# Designing a nanobody against an HTH Crp-type domain protein

The target is an HTH Crp-type domain-containing protein from Eubacteriales, possibly a single domain of it: MLNIVSMKNISLTQKIEFTSKRTTREKLLAYLATEAKKSGSSHFCIPFNRQELADYLSVERSAMSAELSKLRDDGVLKFHKNQFDLL

The starting binder is a nanobody (VHH) of 126 residues: QVQLVESGGGLVQAGGSLRLSCAASGNLGFFNIMGWYRQTPGSQRELVATIVAYDGDYAGNTNYVDSVKGRFTISGDNAKNTVYLQMSSLKPEDTAVYYCNLRSVPSDGGPVKKYWGQGTQVTVSS

Folding the sequences together gives this model.
């Protein structure tokens, strides 16, 4: 439940909350799942390098790279350059 | 914390069909990979099929081992946190214990949580 403090602060706070409604991990996995579905394969390529992908998802490159590594280490995905596998 | 309950196994003649269910209960992550593995005596547990559930939608990505492609279909019911494996054109070599598997990805960046069901026997007679 969101508490509204004041009209001046509501606009800025709502913008921050709406633009950050998803975590870096959530944005990344949503994108990758969608691309895999479009390709019809669990093995697929994306049209972005890491900086381009981070810009596209509106996330920090370093945070995205950390999440990719965690997800790989946990066996959720594999990747090399622009090639991905959802496992 | 999370429990997986398989059902739908049994004895069926070659060429027949079965539908397996796996219901997940408890606190699931926002991104879940659910699926089925199978194991025969003397062999390692092997992947059969997986499906991705994201933001309450199981219309996502599926993956199948080649030996079942075209014969088995994995699907999900988001409202029930349940996945199904529709098995058709069953062969004696499909005889195995089928295990439900869940890899639940928490949104907070924590480690992926992995769960297994107790298994359900599928026996295909020739």
């Amino acid at each position: 439940m969101l508490n509204i403090v004041s009209m001046k602060n509501i606009s800025l706070t709502q913008k921050i909350e709406f633009t950050s409604k998803r975590t870096t991990r959530e944005k990344l996995l949503a994108y990758l799942a969608t691309e895999a579905k479009k390709s019809g394969s669990s093995h697929f390529c994306i049209p972005f390098n890491r900086q381009e992908l981070a810009d596209y998802l509106s996330v920090e490159r370093s945070a995205m790279s950390a999440e990719l590594s965690k997800l790989r280490d946990d066996g959720v995905l594999k990747f090399h350059k622009n090639q991905f596998d959802l496992l | 914390q999370v429990q997986l309950v398989e059902s739908g196994g049994g004895l069926v003649q070659a060429g027949g069909s079965l539908r397996l269910s796996c219901a997940a209960s408890g606190n699931l992550g926002f991104f879940n990979i659910m699926g089925w593995y199978r194991q025969t005596p003397g062999s390692q547990r092997e992947l059969v099929a997986t499906i991705v559930a994201y933001d309450g939608d199981y219309a996502g990505n599926t993956n199948y081992v080649d030996s079942v492609k075209g014969r088995f279909t994995i699907s999900g019911d988001n409202a029930k946190n349940t996945v199904y494996l529709q098995m058709s054109s069953l062969k004696p070599e499909d005889t195995a214990v089928y295990y439900c598997n869940l890899r639940s990805v928490p949104s907070d960046g924590g480690p992926v949580k992995k769960y297994w069901g107790q298994g359900t026997q599928v026996t295909v007679s020739s």

The site centers on a target helix carrying Arg25, Glu26, Leu29, Ala30 and Lys37, with the loop residues Arg22 and Thr23 just before it and Asp74, Gly75 and Leu87 alongside. In the starting model, the binder's CDR1 lies against this helix, CDR2 reaches Arg22, Ala30 and Lys37, and CDR3 stretches from Thr23 and Arg25 to Asp74 and Leu87. Residues are numbered sequentially along each chain, not by an antibody scheme.

All structures and binding outcomes here are computed predictions, and none has been measured. Each candidate makes one change to the baseline, the best design up to that point, and is compared with it.

## 1. Ser107→Asp

Binder Ser107, in CDR3, hydrogen-bonds to the backbone of target Thr23 and packs against Glu26. Replacing it with aspartate is computed to be unfavorable, and the change is dropped.

The model finds no reliable placement for this binder, so new contacts cannot be read. A plausible cause is that a carboxylate beside Glu26 brings like charges together, where serine is small and neutral.

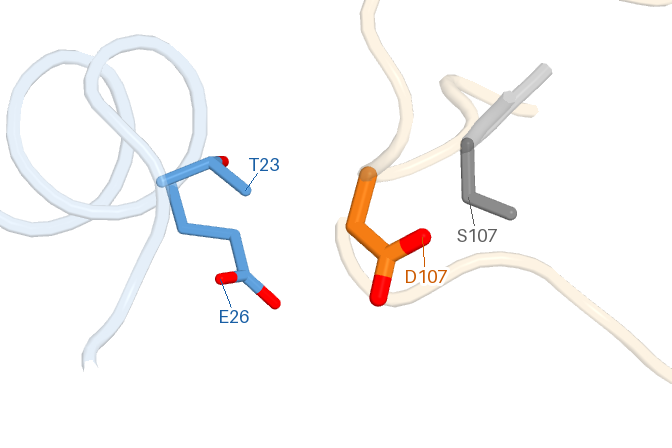
Ser107→Asp beside target Thr23 and Glu26, with the old side chain in gray, the new one in orange and target residues in blue. Dashes in these pictures mark polar contacts in a single prediction; the text counts only contacts that most of the models share.

## 2. Val105→Trp

Val105, also in CDR3, rests against target Arg25 and Leu29. With tryptophan here, predicted binding is reduced, so valine stays.

The docking becomes uncertain. The indole ring may be too large for the space that valine fills, since added hydrophobic surface helps only where there is room for it.

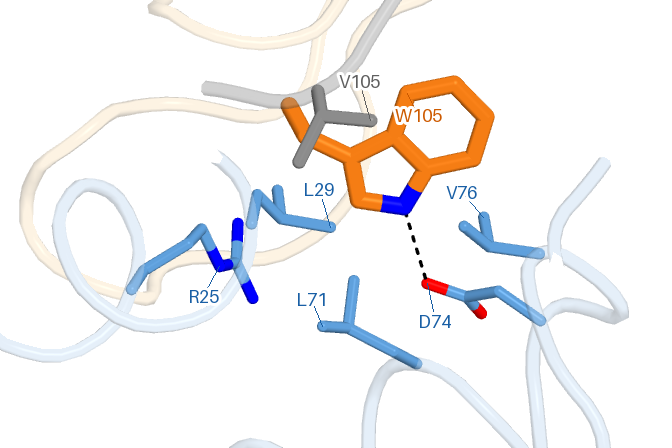
Val105→Trp among target Arg25, Leu29, Leu71, Asp74 and Val76.

## 3. Arg103→Leu

The binder's Arg103, in CDR3, hydrogen-bonds to the backbones of target Gly75 and Leu87. Leucine leaves predicted binding essentially unchanged and is not adopted.

Leu103 only grazes Gly75, but contacts appear elsewhere. Binder Phe31 packs on target Leu86, Ile33 packs on Leu87, and Thr50 hydrogen-bonds to the Leu87 backbone. These may offset the lost arginine bonds, which suggests that this edge of the site can be held in more than one way.

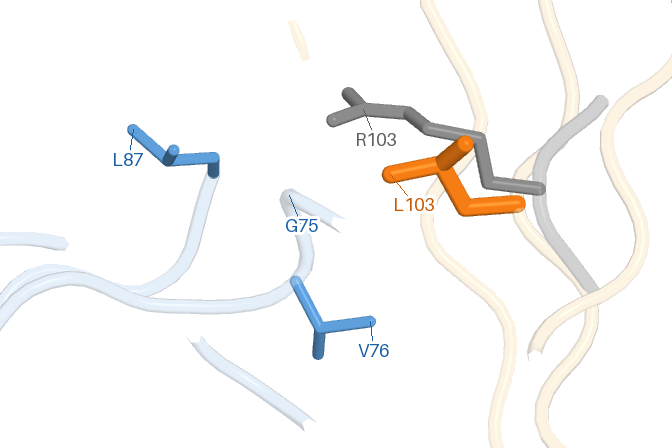
Arg103→Leu near target Gly75, Val76 and Leu87.

## 4. Val112→Arg

Late in CDR3, Val112 packs against target Asp74 and makes a backbone hydrogen bond with it. The arginine candidate is far less likely to bind, by the model, and is discarded.

No dependable pose emerges. Although arginine could in principle pair with Asp74, a nearby opposite charge does not guarantee a salt bridge. The compact, β-branched valine probably seats this stretch of backbone in a way that a long charged side chain cannot.

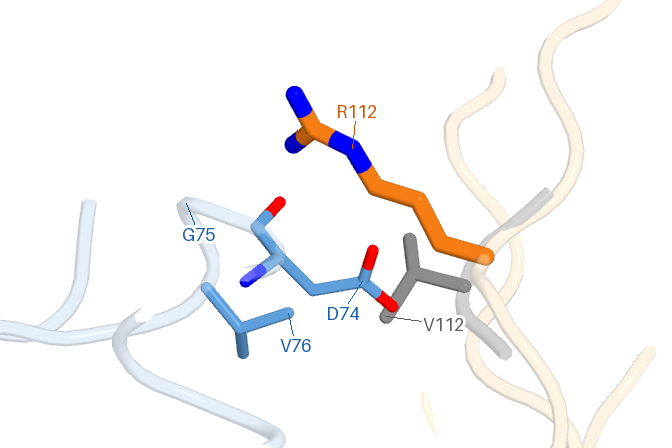
Val112→Arg next to target Asp74, Gly75 and Val76.

## 5. Phe30→His

Phe30, in CDR1, lies across target Arg25, Glu26 and Leu29. Histidine is predicted to impair binding, and the baseline stands.

His30 keeps only a faint contact with Glu26. Binder Ser107 gains a hydrogen bond to that glutamate, evidently without making up the loss. The smaller, more polar ring seems a poor cover for Leu29 and the aliphatic stems of the charged residues.

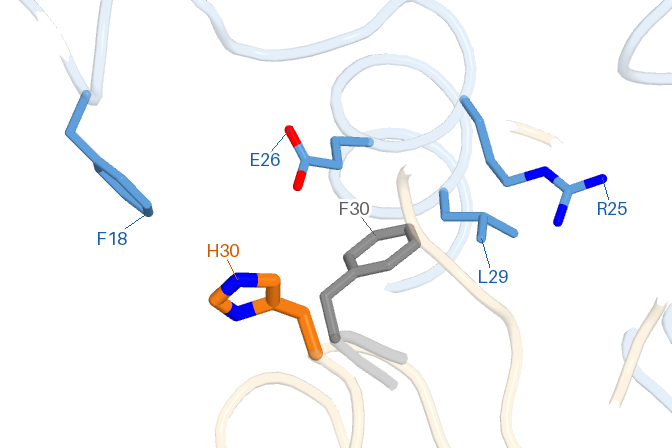
Phe30→His with target Phe18, Arg25, Glu26 and Leu29.

## 6. Phe30→Val

Here the same phenylalanine, which covers target Arg25, Glu26 and Leu29, becomes a small aliphatic residue. The result is inferior by the predicted score and is set aside.

The model cannot settle on a bound arrangement. Taken with histidine, this suggests that neither a ring nor hydrophobicity is enough alone, and that the position needs a broad nonpolar face.

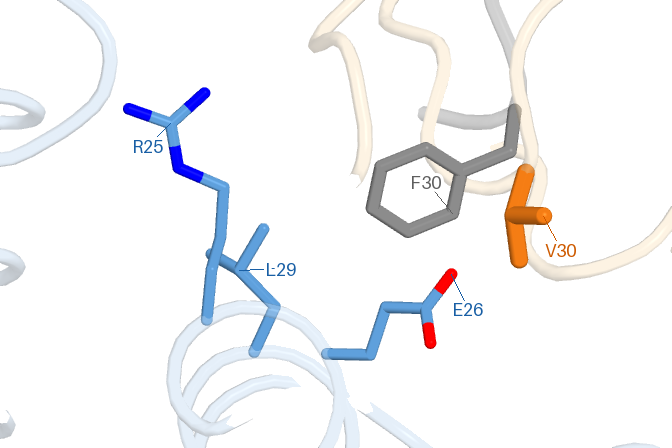
Phe30→Val facing target Arg25, Glu26 and Leu29.

## 7. Val105→Thr

Threonine has nearly the shape of Val105, which packs on target Arg25 and Leu29, but carries a hydroxyl in place of a methyl. The change is computed to be unfavorable and is not kept.

Thr105 touches the same residues, so the contacts alone do not explain the drop. Partly burying a hydroxyl without a partner probably carries a desolvation cost. Together with tryptophan, this points to a spot that prefers a side chain both small and nonpolar.

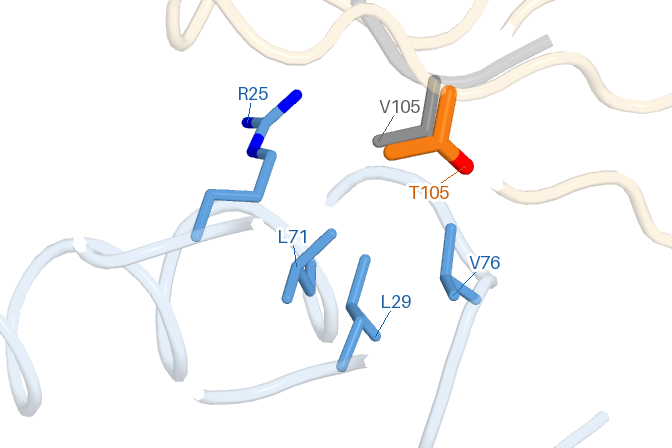
Val105→Thr among target Arg25, Leu29, Leu71 and Val76.

## 8. Phe30→Trp

This candidate enlarges the CDR1 ring that sits on target Arg25, Glu26 and Leu29. Predicted binding is about the same, and phenylalanine is retained.

Trp30 packs on Glu26 and Leu29, though no longer on Arg25. It is the only tolerated replacement tried here, consistent with a need for a large hydrophobic aromatic. The extra bulk brings no evident benefit.

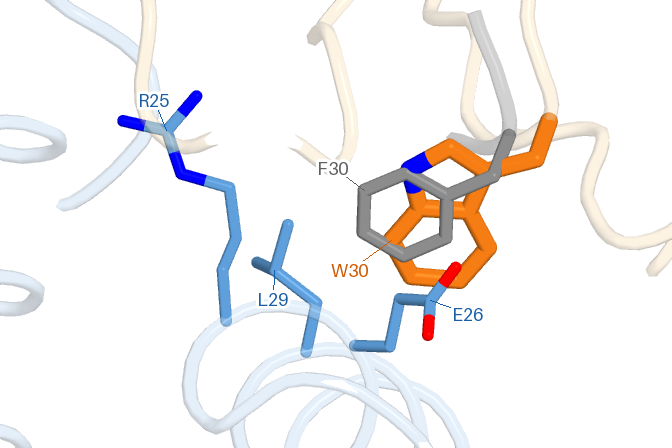
Phe30→Trp against target Arg25, Glu26 and Leu29.

## 9. Gly109→Phe

Gly109, in CDR3, makes a backbone hydrogen bond with target Arg25. Phenylalanine is computed to be neutral, so the baseline remains.

Phe109 packs on target Glu67 and loses the bond to Arg25, which is now taken up by the backbone of binder Asp108. The loop appears able to adjust around a large side chain, trading one contact for another.

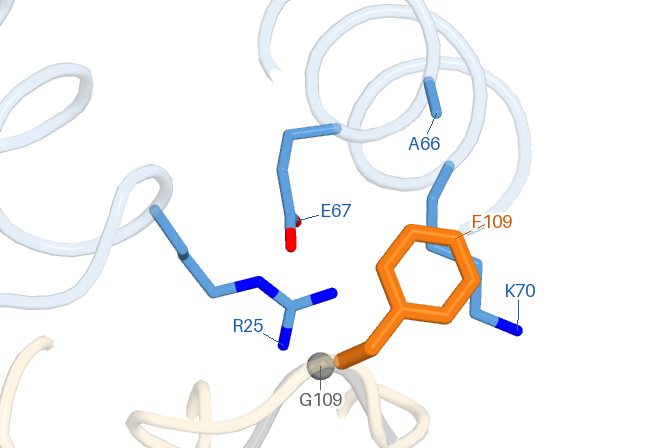
Gly109→Phe near target Arg25, Ala66, Glu67 and Lys70.

## 10. Ser107→Tyr

Tyrosine keeps a hydroxyl but moves it far from where Ser107 meets the target's Thr23 backbone and Glu26. By the model, this candidate is less likely to bind, and serine stays.

Its placement on the target is too uncertain to interpret. Since both a charged and a bulky replacement do worse, the position probably suits a short, neutral side chain that can hydrogen-bond at close range.

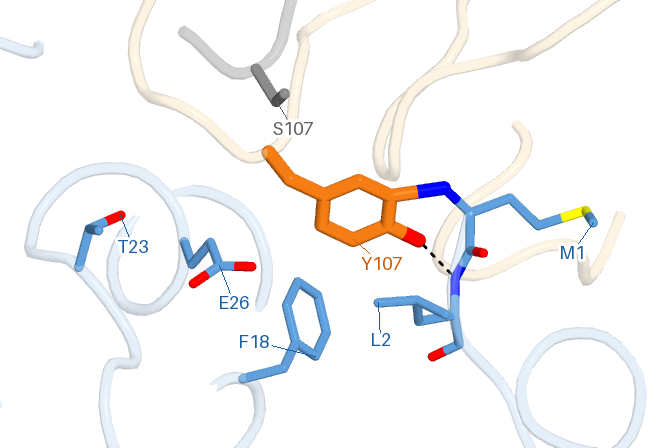
Ser107→Tyr with target Met1, Leu2, Phe18, Thr23 and Glu26.

## 11. Phe31→Tyr

Phe31, in CDR1, packs against target Leu29. Adding a hydroxyl to make tyrosine is predicted to improve binding, and this candidate becomes the baseline.

Tyr31 still packs on Leu29, while binder framework residue Asn63 gains a hydrogen bond to the backbone of target Leu86. The hydroxyl has no identified partner of its own. Its effect may be indirect, through a small shift in how the nanobody sits.

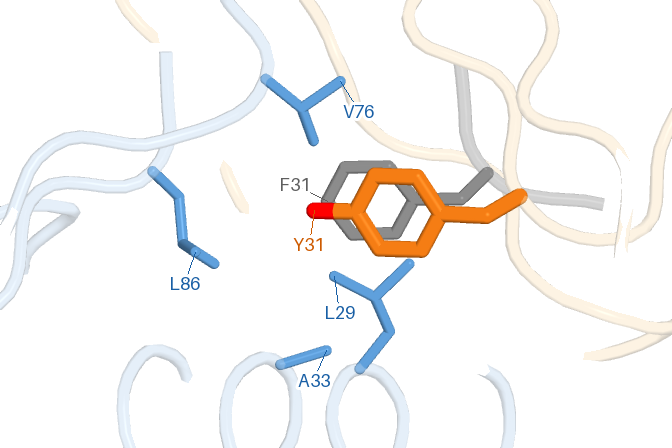
Phe31→Tyr among target Leu29, Ala33, Val76 and Leu86.

## 12. Tyr54→Ile

In CDR2, Tyr54 hydrogen-bonds to target Arg22 and packs on Ala30. The isoleucine candidate is superior by the predicted score and is carried forward along with Tyr31.

Ile54 only brushes Ala30 and Ala33, the bond to Arg22 is gone, and binder Ile33 stops packing on target Val76. These losses do not explain the gain. One possibility is that a smaller aliphatic side chain fits more easily over the alanine patch of the helix.

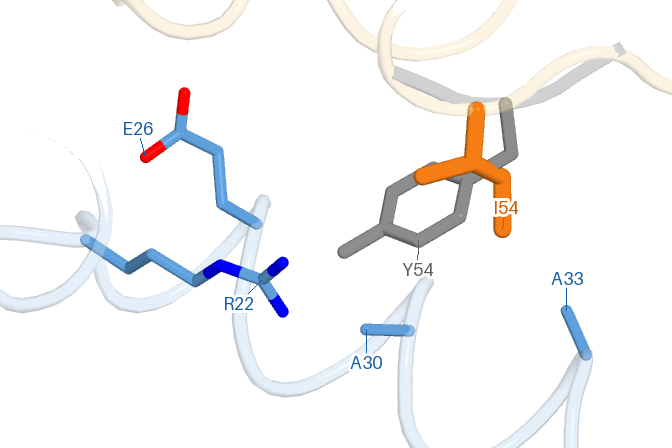
Tyr54→Ile beside target Arg22, Glu26, Ala30 and Ala33.

## 13. Tyr31→Phe

With Ile54 in place, binder Tyr31, which rests on target Leu29, reverts to phenylalanine. Predicted binding is reduced, so tyrosine is kept.

The ring still packs on Leu29, but binder Val105 loses its packing against target Val76. Tyrosine is thus preferred with either residue at position 54. In both comparisons the contacts that differ lie elsewhere, which supports an indirect role for the hydroxyl.

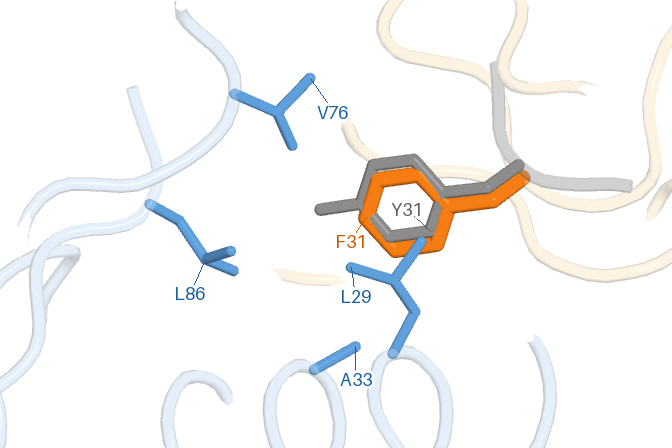
Tyr31→Phe among target Leu29, Ala33, Val76 and Leu86.

## 14. Asp55→Trp

Binder Asp55, in CDR2, forms a salt bridge with target Arg22. Exchanging it for tryptophan is computed to be favorable, and the baseline now carries Tyr31, Ile54 and Trp55.

Trp55 packs on Arg22, Glu26 and Ala30 and hydrogen-bonds to Glu26, as Ser107 now does too. An indole can cover the stems of charged side chains while donating a hydrogen bond from its ring nitrogen. That combination is probably worth more than a salt bridge competing with water, and removing a negative charge near Glu26 may also help.

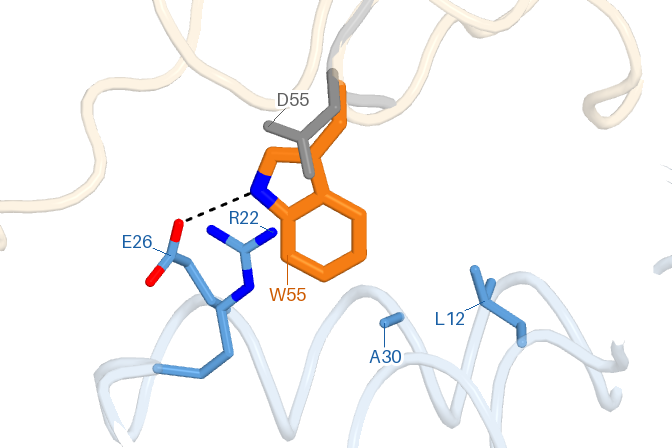
Asp55→Trp with target Leu12, Arg22, Glu26 and Ala30, the old binder laid onto the new pose.

## 15. Pro111→Arg

Pro111, in CDR3, has only a glancing contact with target Asp74. With arginine, predicted binding is effectively unchanged, and proline remains.

Arg111 does form a salt bridge with Asp74. Its benefit may be canceled by desolvation and by the loss of proline's rigidity. The tolerance here contrasts with the large predicted penalty for arginine at neighboring position 112.

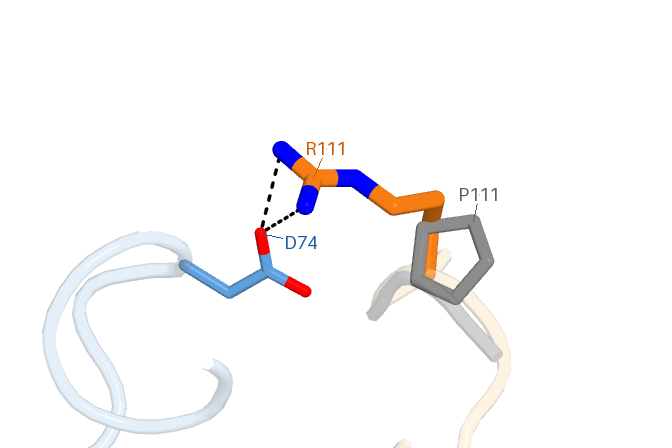
Pro111→Arg next to target Asp74.

## 16. Ile33→Glu

The binder's Ile33, in CDR1, lightly touches target Val76 and Leu87. Glutamate is predicted to impair binding severely and is rejected.

Glu33 retains only a marginal contact with Leu87. Binder Ile54 and Val105 gain packing on target Ala30 and Leu29 respectively, while framework Asn61 loses its packing on Ala36. These shifts seem too modest for so large a drop. More likely, an unpaired charge is costly beside nonpolar residues, even at a position with little direct contact.

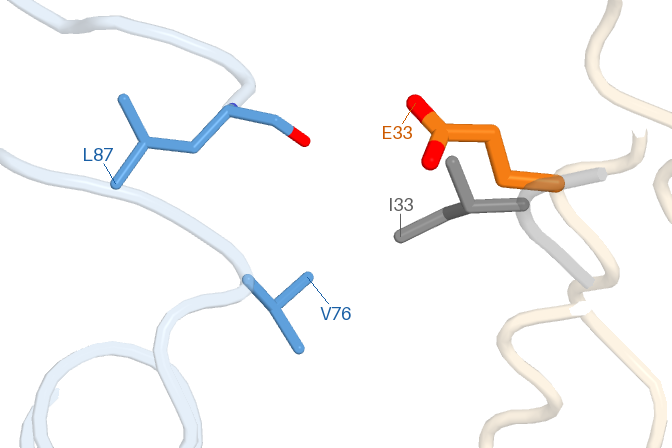
Ile33→Glu near target Val76 and Leu87.

## 17. Gly109→Lys

Lysine adds a long, positive side chain to Gly109, whose backbone hydrogen-bonds to target Arg25. The candidate is about as likely to bind as the baseline, by the model, and is not taken up.

Lys109 keeps that bond, and the backbone of binder Asp108 also engages Arg25. No salt bridge to target Glu67 appears. With both phenylalanine and lysine tolerated, the side chain here seems to matter little.

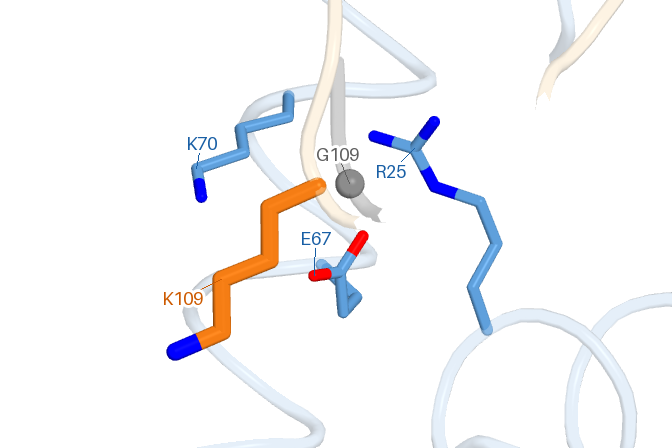
Gly109→Lys with target Arg25, Glu67 and Lys70.

## 18. Gly110→Gln

Gly110, the next CDR3 residue, also meets target Arg25 through a backbone hydrogen bond. Glutamine is computed to make no real difference, so glycine stays.

Gln110 preserves the bond and adds no contact. The interaction belongs to the main chain, and the new side chain probably points toward solvent.

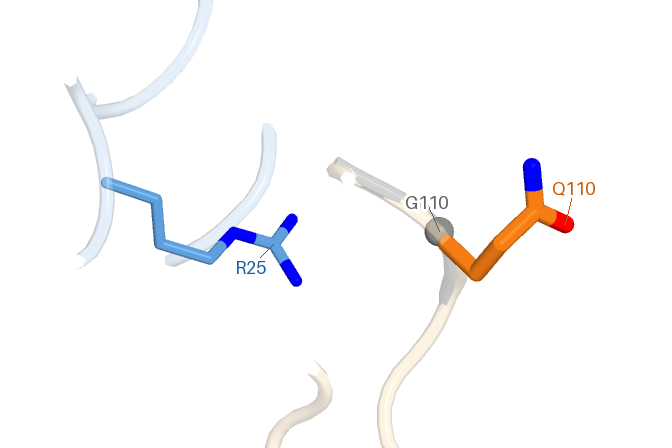
Gly110→Gln beside target Arg25.

## The resulting design

The best design is candidate 14, which combines Phe31→Tyr, Tyr54→Ile and Asp55→Trp: QVQLVESGGGLVQAGGSLRLSCAASGNLGFYNIMGWYRQTPGSQRELVATIVAIWGDYAGNTNYVDSVKGRFTISGDNAKNTVYLQMSSLKPEDTAVYYCNLRSVPSDGGPVKKYWGQGTQVTVSS

Its predicted binding is greatly improved over the start, and its interface is modeled with confidence. The binder's framework also contributes: Asn61 hydrogen-bonds to the backbones of target Ala33 and Lys37 and packs on Ala36, while Asn63 now hydrogen-bonds to Ser42.

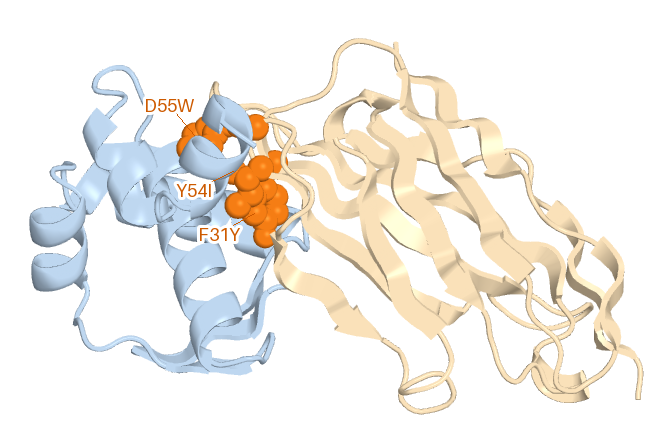
The whole final complex, with the target in pale blue, the binder in pale orange and the side chains that differ from the start as orange spheres.

## What this target wants from a binder

The predictions favor aromatic cover over the target helix from Arg25 to Ala30. On the binder, that means phenylalanine or tryptophan at 30, tyrosine over phenylalanine at 31, and tryptophan at 55, where it spans target Arg22, Glu26 and Ala30. Isoleucine is preferred to tyrosine at 54.

In CDR3, they favor compact residues: valine at 105 against target Arg25, serine at 107 by Thr23 and Glu26, and valine at 112 against Asp74 and Val76. Binder residues 106, 109 and 110 hold Arg25 through their backbones. Positions 103, 109, 110 and 111 accept the replacements tried, without predicted gain.

The changes to avoid, by these predictions, are above all glutamate at binder position 33 and arginine at 112, followed by smaller side chains at 30, bulk or polarity at 105, and bulk or negative charge at 107. Overall, the model favors well-fitted nonpolar packing supported by hydrogen bonds over added salt bridges.